Student: The target is a bacterial acyl-CoA thioesterase: MQMEPLRVRVRYAETDQMGVAHHAAYLVWFEAARTEYLRFLGFSYRHLEESGLFLPVVESLCRYRDPVTYDDVLKITARLQELRRVRITLAYRACKEDDSLSAEGYTVHALLNREGKPVSFPADLRAALAAALGSTK

The starting minibinder is: MKFFKNLEIRIKIIENGDTLEFIFILKLGDKESIVTVTEKSGKNFLEYFEEEFDYAEKKFLKKVKKS

The two are predicted to dock like this:
């Protein structure tokens, strides 16, 4: 089952004096899409953190193709791109309503315990991630 | 800041004790800028991010305009 894209309408607060969305705004939009994607897979940052597990960003990349301006609508997708023992990579696309690409990128996350040490994904979580990786083809 | 087609911004985040080091790597064509910013640990990435991102972009813009 495929998740619908997150729809974002560009607000004045997200634009510069030329009305063009800030480059940083895309990372906020990607974060929103990531949070909804993880909930779709059956877990949330809150539940992980309550169990002593933390999934911070350790690397982020964004490639900017075409600008968007105030009141434009973007369709933001997030999907699992890679699953490793202690890391995952999520990939993102921000498309305009005509499906042209505005930006794309990825984030790498490490699973850490309360001491900040990398730990392996618990079996149930790893199974959910592995299933998501296999179904995104 | 102007939107640059095919701009690539990579951010690496390294936690070192009670500090977070943000390494911004900005690329446009054959031009590259690396900007490092250090903050205290325990803050949400997004709470600091916009100010640090803005600083890194402004520094890159100065480099691009001088070339």
């Amino acid at each position: 089952m495929q998740m619908e894209p997150l729809r974002v309408r560009v607000r004045y607060a997200e634009t510069d004096q030329m009305g063009v969305a800030h480059h940083a705004a895309y990372l906020v939009w990607f974060e929103a899409a990531r949070t909804e994607y993880l909930r779709f897979l059956g877990f949330s940052y809150r539940h992980l953190e309550e169990s002593g597990l933390f999934l911070p960003v350790v690397e982020s990349l964004c490639r900017y193709r075409d600008p968007v301006t105030y009141d434009d609508v973007l369709k933001i997708t997030a999907r699992l791109q890679e699953l490793r023992r202690v890391r995952i990579t999520l990939a993102y696309r921000a498309c305009k309503e005509d499906d042209s690409l505005s930006a794309e990128g990825y984030t790498v996350h490490a699973l850490l315990n309360r001491e900040g040490k990398p730990v392996s994904f618990p079996a149930d979580l790893r199974a959910a991630l592995a299933a998501a990786l296999g179904s995104t083809k | 800041m102007k939107f640059f087609k095919n701009l690539e911004i990579r951010i690496k985040i390294i936690e070192n004790g009670d500090t977070l080091e943000f390494i911004f790597i900005l690329k446009l064509g054959d031009k590259e800028s690396i900007v490092t910013v250090t903050e205290k640990s325990g803050k949400n990435f997004l709470e600091y991010f916009e100010e640090e991102f803005d600083y890194a972009e402004k520094k890159f813009l100065k480099k691009v305009k001088k070339s």

Tutor: All structures and effects on binding here are computed estimates, untested by experiment.

Student: Weaker or stronger: the binder with R10→H and I11→E? R10 touches target E59, L61 and Y106, and I11 makes a backbone hydrogen bond with target S60.

Tutor: Far weaker, by prediction, and no reliable bound arrangement emerges. Histidine gives up arginine's salt bridge to target E59, while glutamate puts a charge in a hydrophobic strand position. Either could be responsible.

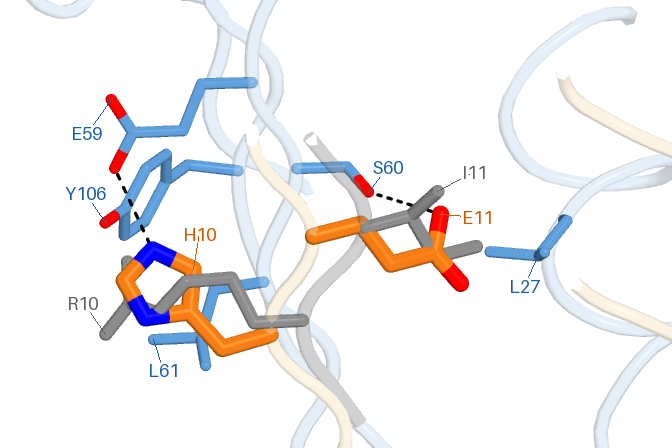
R10→H and I11→E near target L27, E59, S60, L61 and Y106, with old side chains gray, new ones orange and target residues blue. Dashes in these pictures mark polar contacts in a single prediction; the text counts only contacts that most of the models share.

Student: What happens to affinity with F3→Y and F4→N? In the binder's opening loop, F3 nestles among target H23, Y26 and Y64 through P67, while F4 grazes H23 and Y64.

Tutor: Predicted affinity holds about steady. Y3 keeps only target D66 and P67, and N4 brushes Y64. The loop seems to tolerate some rearrangement, but the parent stays.

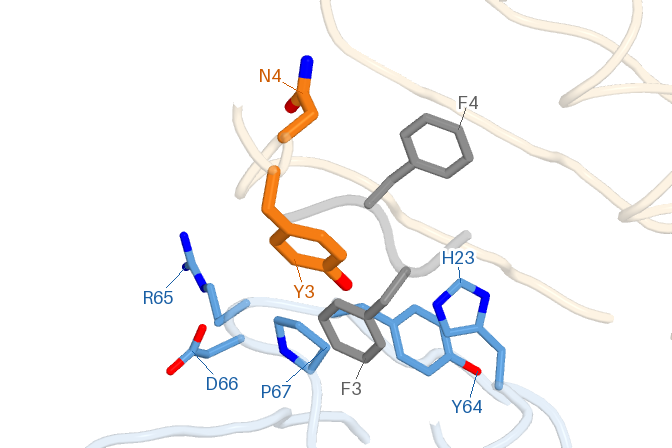
F3→Y and F4→N near target H23 and Y64 through P67, with the old binder overlaid on the new pose.

Student: Would I9→R with L46→T disrupt binding? I9 pairs its backbone with target C62 and touches Y64; L46, on the helix, rests against target E31.

Tutor: Yes, modelled binding suffers, and the binder sits differently. R9 pairs with target Y64 instead of C62, and T46 meets A24. The strand pairing has slipped, perhaps because a long, charged side chain fits poorly there, though L46→T may contribute.

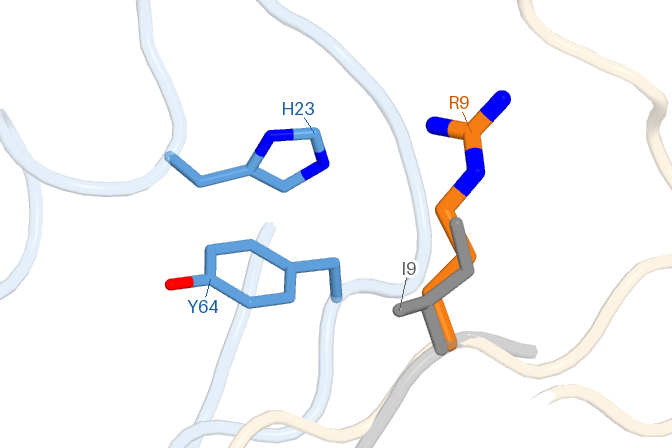
I9→R near target H23 and Y64, with the old binder overlaid on the new pose.

Student: Where does L7→F with E8→P stand relative to the parent? L7 touches target H23 and pairs with Y64; E8 lies against target L61 and forms a salt bridge with R63.

Tutor: Far behind in predicted binding, with no trustworthy placement. I suspect proline, which lacks a backbone amide hydrogen and tends to distort strands, but this pair alone cannot show that.

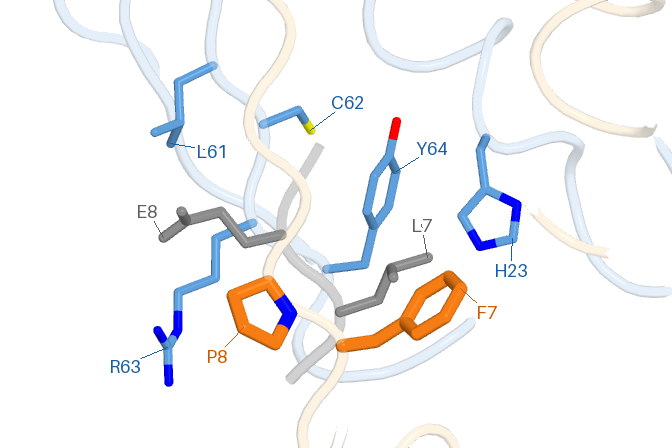
L7→F and E8→P near target H23 and L61 through Y64.

Student: Weaker or stronger with F3→Y and R10→H together? F3 sits by target Y26 and P67, and R10 has its salt bridge to target E59.

Tutor: Neither, the predictions say, so the parent stays. Y3 makes a backbone hydrogen bond to target H23, and H10 hydrogen-bonds to E59 while still touching L61. Since histidine is tolerated here, I11→E probably causes the earlier collapse, perhaps by burying a charge.

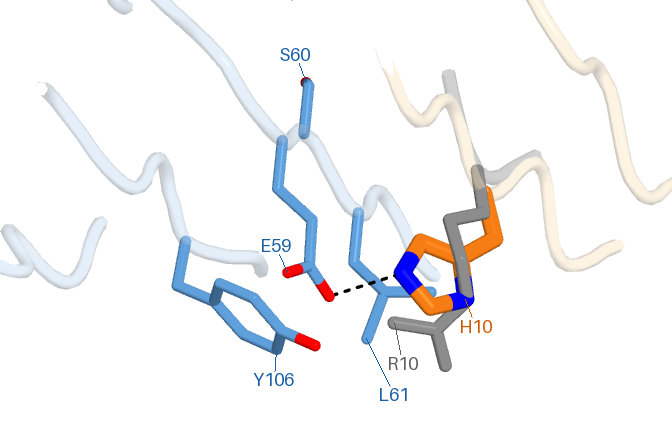
R10→H near target E59, S60, L61 and Y106.

Student: What happens to affinity with M1→S and I9→A? M1 touches target H23, and I9 leans on target Y64 while pairing with C62.

Tutor: Predicted affinity rises, and this becomes the parent. S1 only skims target D16, and A9 keeps the backbone pairing without touching Y64. Binder F4 gains a backbone hydrogen bond to target H23, and K5 a salt bridge with target D66. Smaller side chains may let the loop settle, though neither mutation can take sole credit.

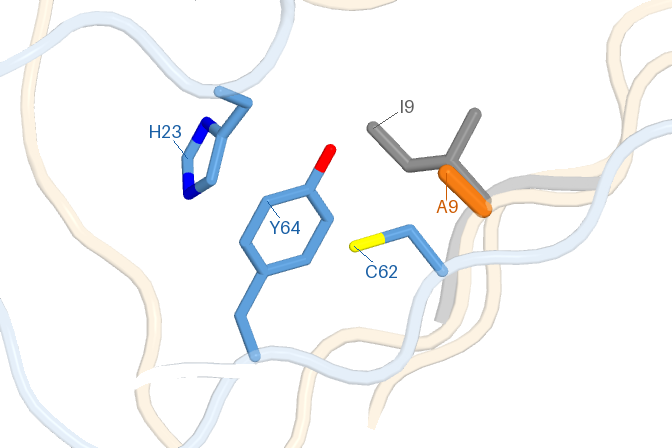
I9→A near target H23, C62 and Y64.

Student: Would A9→S with I13→E disrupt binding? A9 pairs with target C62; I13 pairs with target V58 and contacts both V57 and V58.

Tutor: Yes, severely in the prediction, which finds no dependable complex. A charged glutamate against hydrophobic valines is the likelier culprit, although serine also adds polarity.

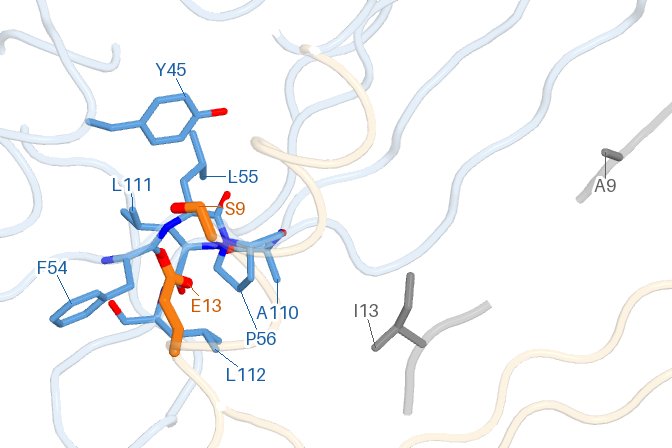
I13→E and A9→S, with the variant overlaid on the parent's pose near target Y45, F54 through P56 and A110 through L112.

Student: Where does F3→E with L46→I stand? F3 now reaches target V20 as well as H23, Y26 and Y64 through P67; L46 touches target E31.

Tutor: Behind the parent in predicted binding. Neither new residue holds a lasting contact, the bonds gained by binder F4 and K5 disappear, and R10 no longer rests against target E59. Glutamate probably suits this largely aromatic patch poorly, especially beside target D66, but isoleucine's effect is not separated.

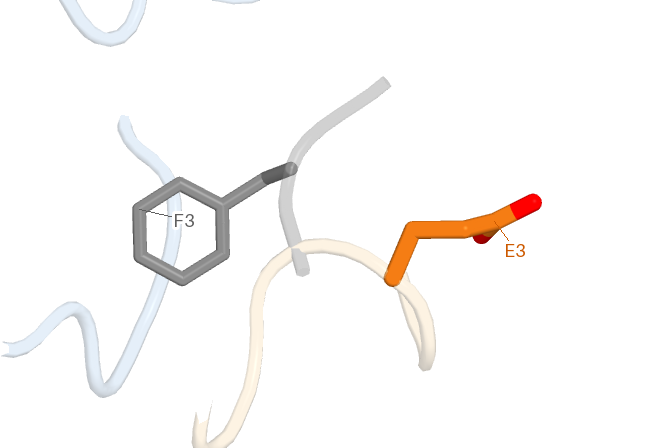
F3→E, with the old binder overlaid on the new pose and no target residue close enough to draw.

Student: Weaker or stronger with E8→Y and F45→M? E8 pairs its charge with target R63, and F45, on the helix, touches target V57.

Tutor: Predicted to be weaker. Y8 still lies against target L61 and R63 but cannot form the salt bridge, and M45 lets go of V57. Binder E50 picks up target A24, while K12 loses target E59. Both the missing charge and the missing ring could matter.

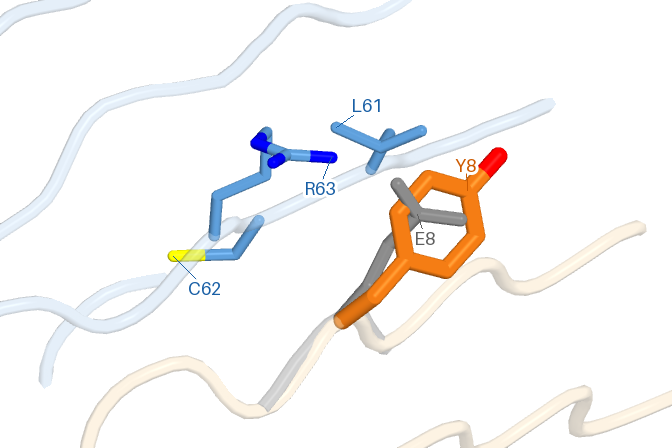
E8→Y near target L61, C62 and R63.

Student: What happens to affinity with S1→M and F49→Y? S1 skims target D16, and F49, on the helix, rests on target L27.

Tutor: Computed affinity falls. M1 touches target H22 and H23, and Y49 keeps L27. Binder F4 takes over target Y26, Y64 and R65 from F3. Restoring methionine may shift the loop unfavorably, or tyrosine's hydroxyl may be unwelcome beside a leucine.

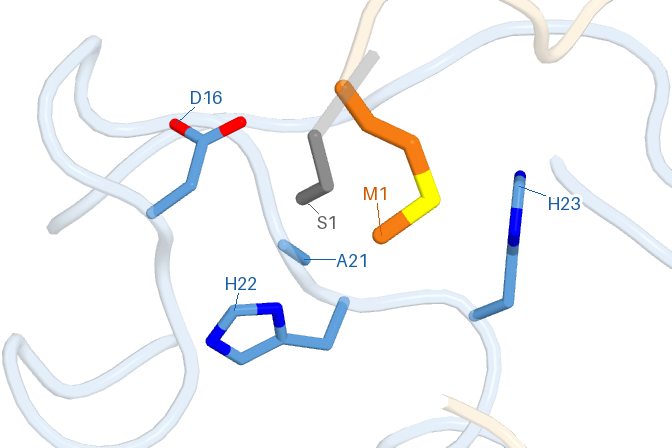
S1→M near target D16, A21, H22 and H23.

Student: Would F4→I with D54→F disrupt binding? F4 touches target H23 and bonds to it through the backbone; D54, on the helix, has no consistent target contact.

Tutor: No, predicted binding improves, and both are carried forward. I4 keeps the same interactions, and F54 reaches target H22. Trading an acid for a ring may suit that edge of the interface, but isoleucine could also be helping the loop.

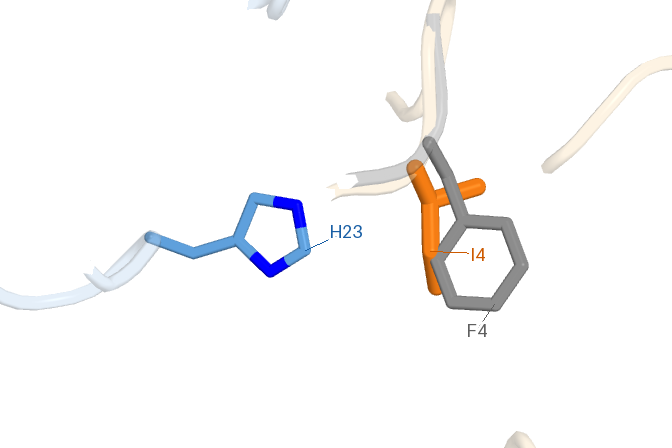
F4→I beside target H23.

Student: Where does L7→F with F54→S stand? L7 contacts target H23 and Y64, and F54 touches target H22.

Tutor: Behind the parent, as modelled. F7 keeps leucine's contacts and backbone pairing, while S54 makes no stable contact. Phenylalanine may crowd its site, or serine may support the helix less well. The binder still docks with F7, which strengthens the case against E8→P earlier.

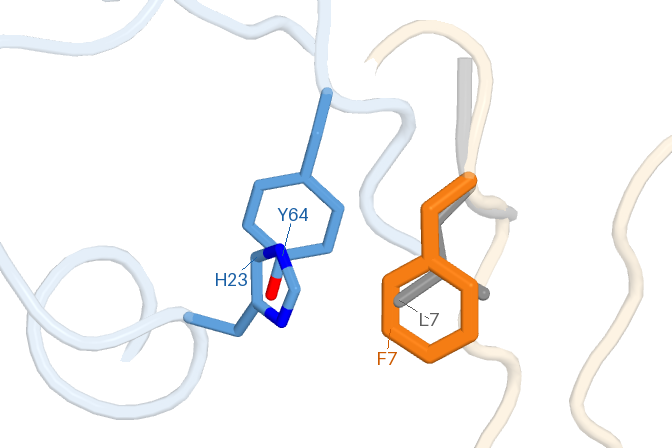
L7→F near target H23 and Y64.

Student: Weaker or stronger with R10→Y and F53→L? R10 engages target E59, L61 and Y106; F53, on the helix, covers target H23, A24 and L27.

Tutor: Weaker, in the prediction. Y10 touches target L61 and hydrogen-bonds to E59, while L53 no longer reaches H23. Binder E8 also loses target L61, and K12 loses E59. Since H10 manages without the salt bridge, the lost ring at 53 or tyrosine's bulk may matter more.

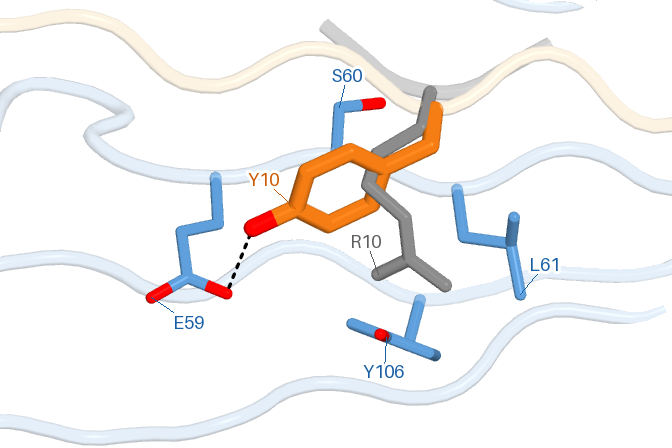
R10→Y near target E59, S60, L61 and Y106.

Student: What happens to affinity with K5→Y and L7→M? K5 touches target R65 and forms a salt bridge with D66; L7 sits against target H23 and Y64.

Tutor: Predicted affinity is about unchanged, so the parent stays. Y5 moves to target P67, M7 reproduces leucine's contacts, and F3 loses target Y26. The D66 salt bridge looks replaceable, and flexible methionine seems a fair stand-in for leucine.

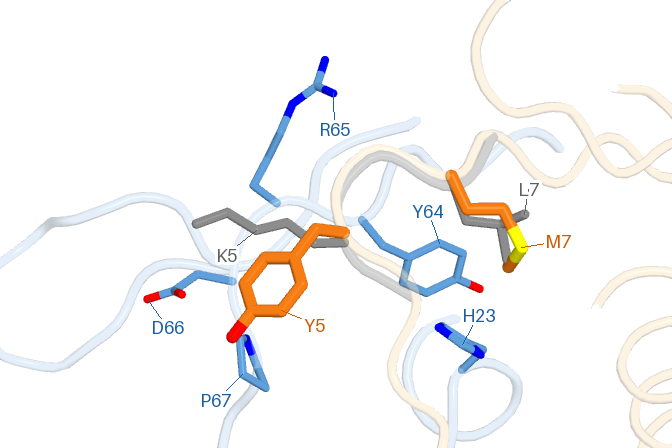
K5→Y and L7→M near target H23 and Y64 through P67.

Student: Would F49→H with F54→L disrupt binding? F49 touches target L27, and F54 touches target H22.

Tutor: No, modelled binding looks undisturbed, and the parent is kept. H49 has no persistent contact, and L54 only brushes target H22. Neither phenylalanine contact appears essential.

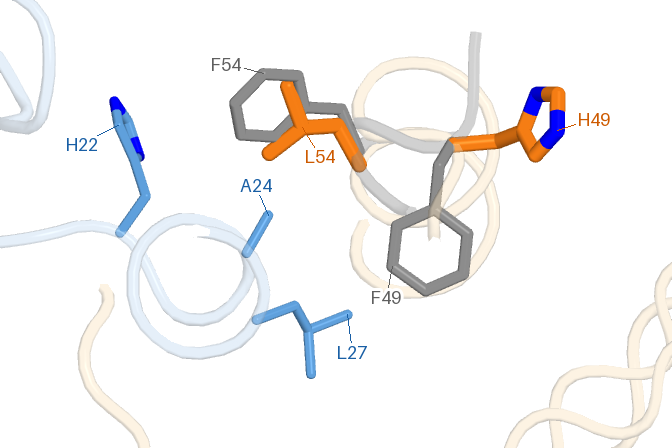
F49→H and F54→L near target H22, A24 and L27.

Student: Where does R10→K with E57→L stand? R10 bonds to target E59 and Y106, and E57, on the helix, hydrogen-bonds to target H23.

Tutor: Behind the parent in computed binding. K10 still touches target E59 and L61, and L57 still touches H23, but those polar bonds are gone. Binder F53 gains target Y64, which evidently does not compensate. Proximity seems a poor substitute for hydrogen bonding at one or both sites.

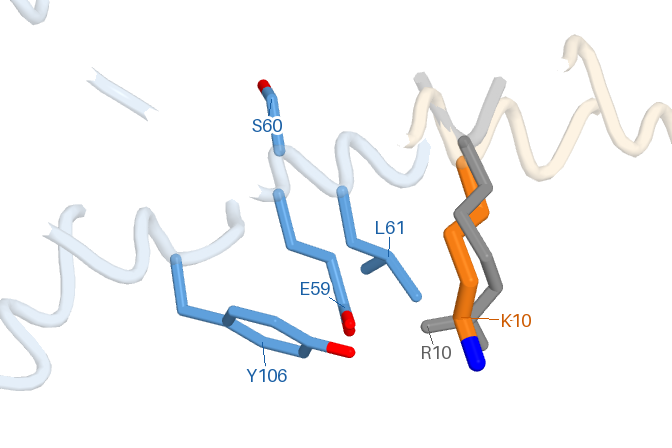
R10→K near target E59, S60, L61 and Y106.

Student: Weaker or stronger with F49→M and F54→Y? The old rings rest on target L27 and H22, respectively.

Tutor: Predicted to be stronger, and both are kept. M49 stays on target L27, while Y54 has no regular contact. Binder L46 now reaches target L27 and F53 reaches target Y64, though K2 loses a backbone hydrogen bond to target D16. Methionine may let the helix settle closer; the contacts reveal no role for tyrosine.

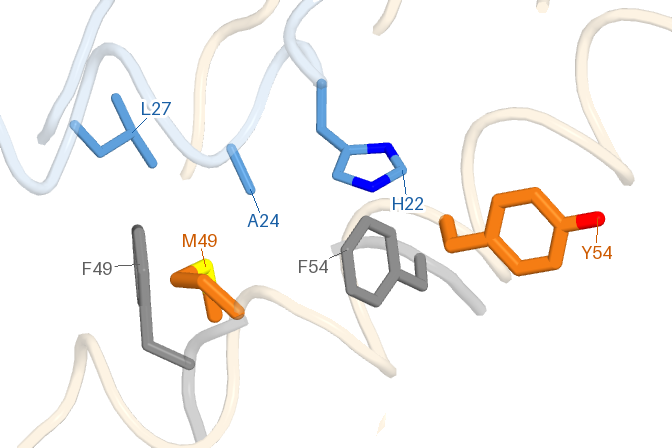
F49→M and F54→Y near target H22, A24 and L27.

Student: Which design comes out best overall?

Tutor: This last variant, predicted to bind far better than the start, with a confidently modelled interface. It carries M1→S, F4→I, I9→A, F49→M and D54→Y: SKFIKNLEARIKIIENGDTLEFIFILKLGDKESIVTVTEKSGKNFLEYMEEEFYYAEKKFLKKVKKS

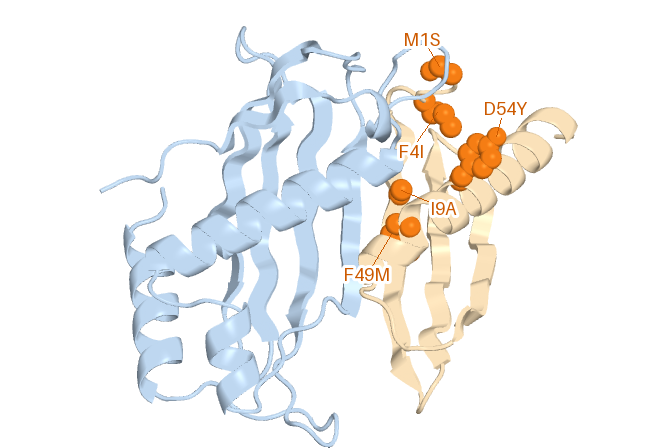
The whole final complex, with the target pale blue, the binder pale orange and side chains that differ from the start as orange spheres.

Student: What does this target want from a binder?

Tutor: The predictions favor a strand, binder residues 6 to 13, that pairs its backbone with target V58, S60, C62 and Y64. Along it they favor leucine or methionine at 7, a small alanine at 9, and hydrophobic side chains at 11 and 13. On its other face, E8 complements target R63, and R10 complements target E59, with histidine tolerated.

In the loop, they favor a small residue at 1 and an aromatic at 3, near target H23, Y26 and P67. On the helix, they favor hydrophobic F45, L46, M49 and F53 against target V57, L27 and A24, with E57 hydrogen-bonding to target H23.

They argue against proline in the strand, arginine at 9, and glutamate at 3, 11 or 13. Because the mutations come in pairs, each single-position preference remains an inference.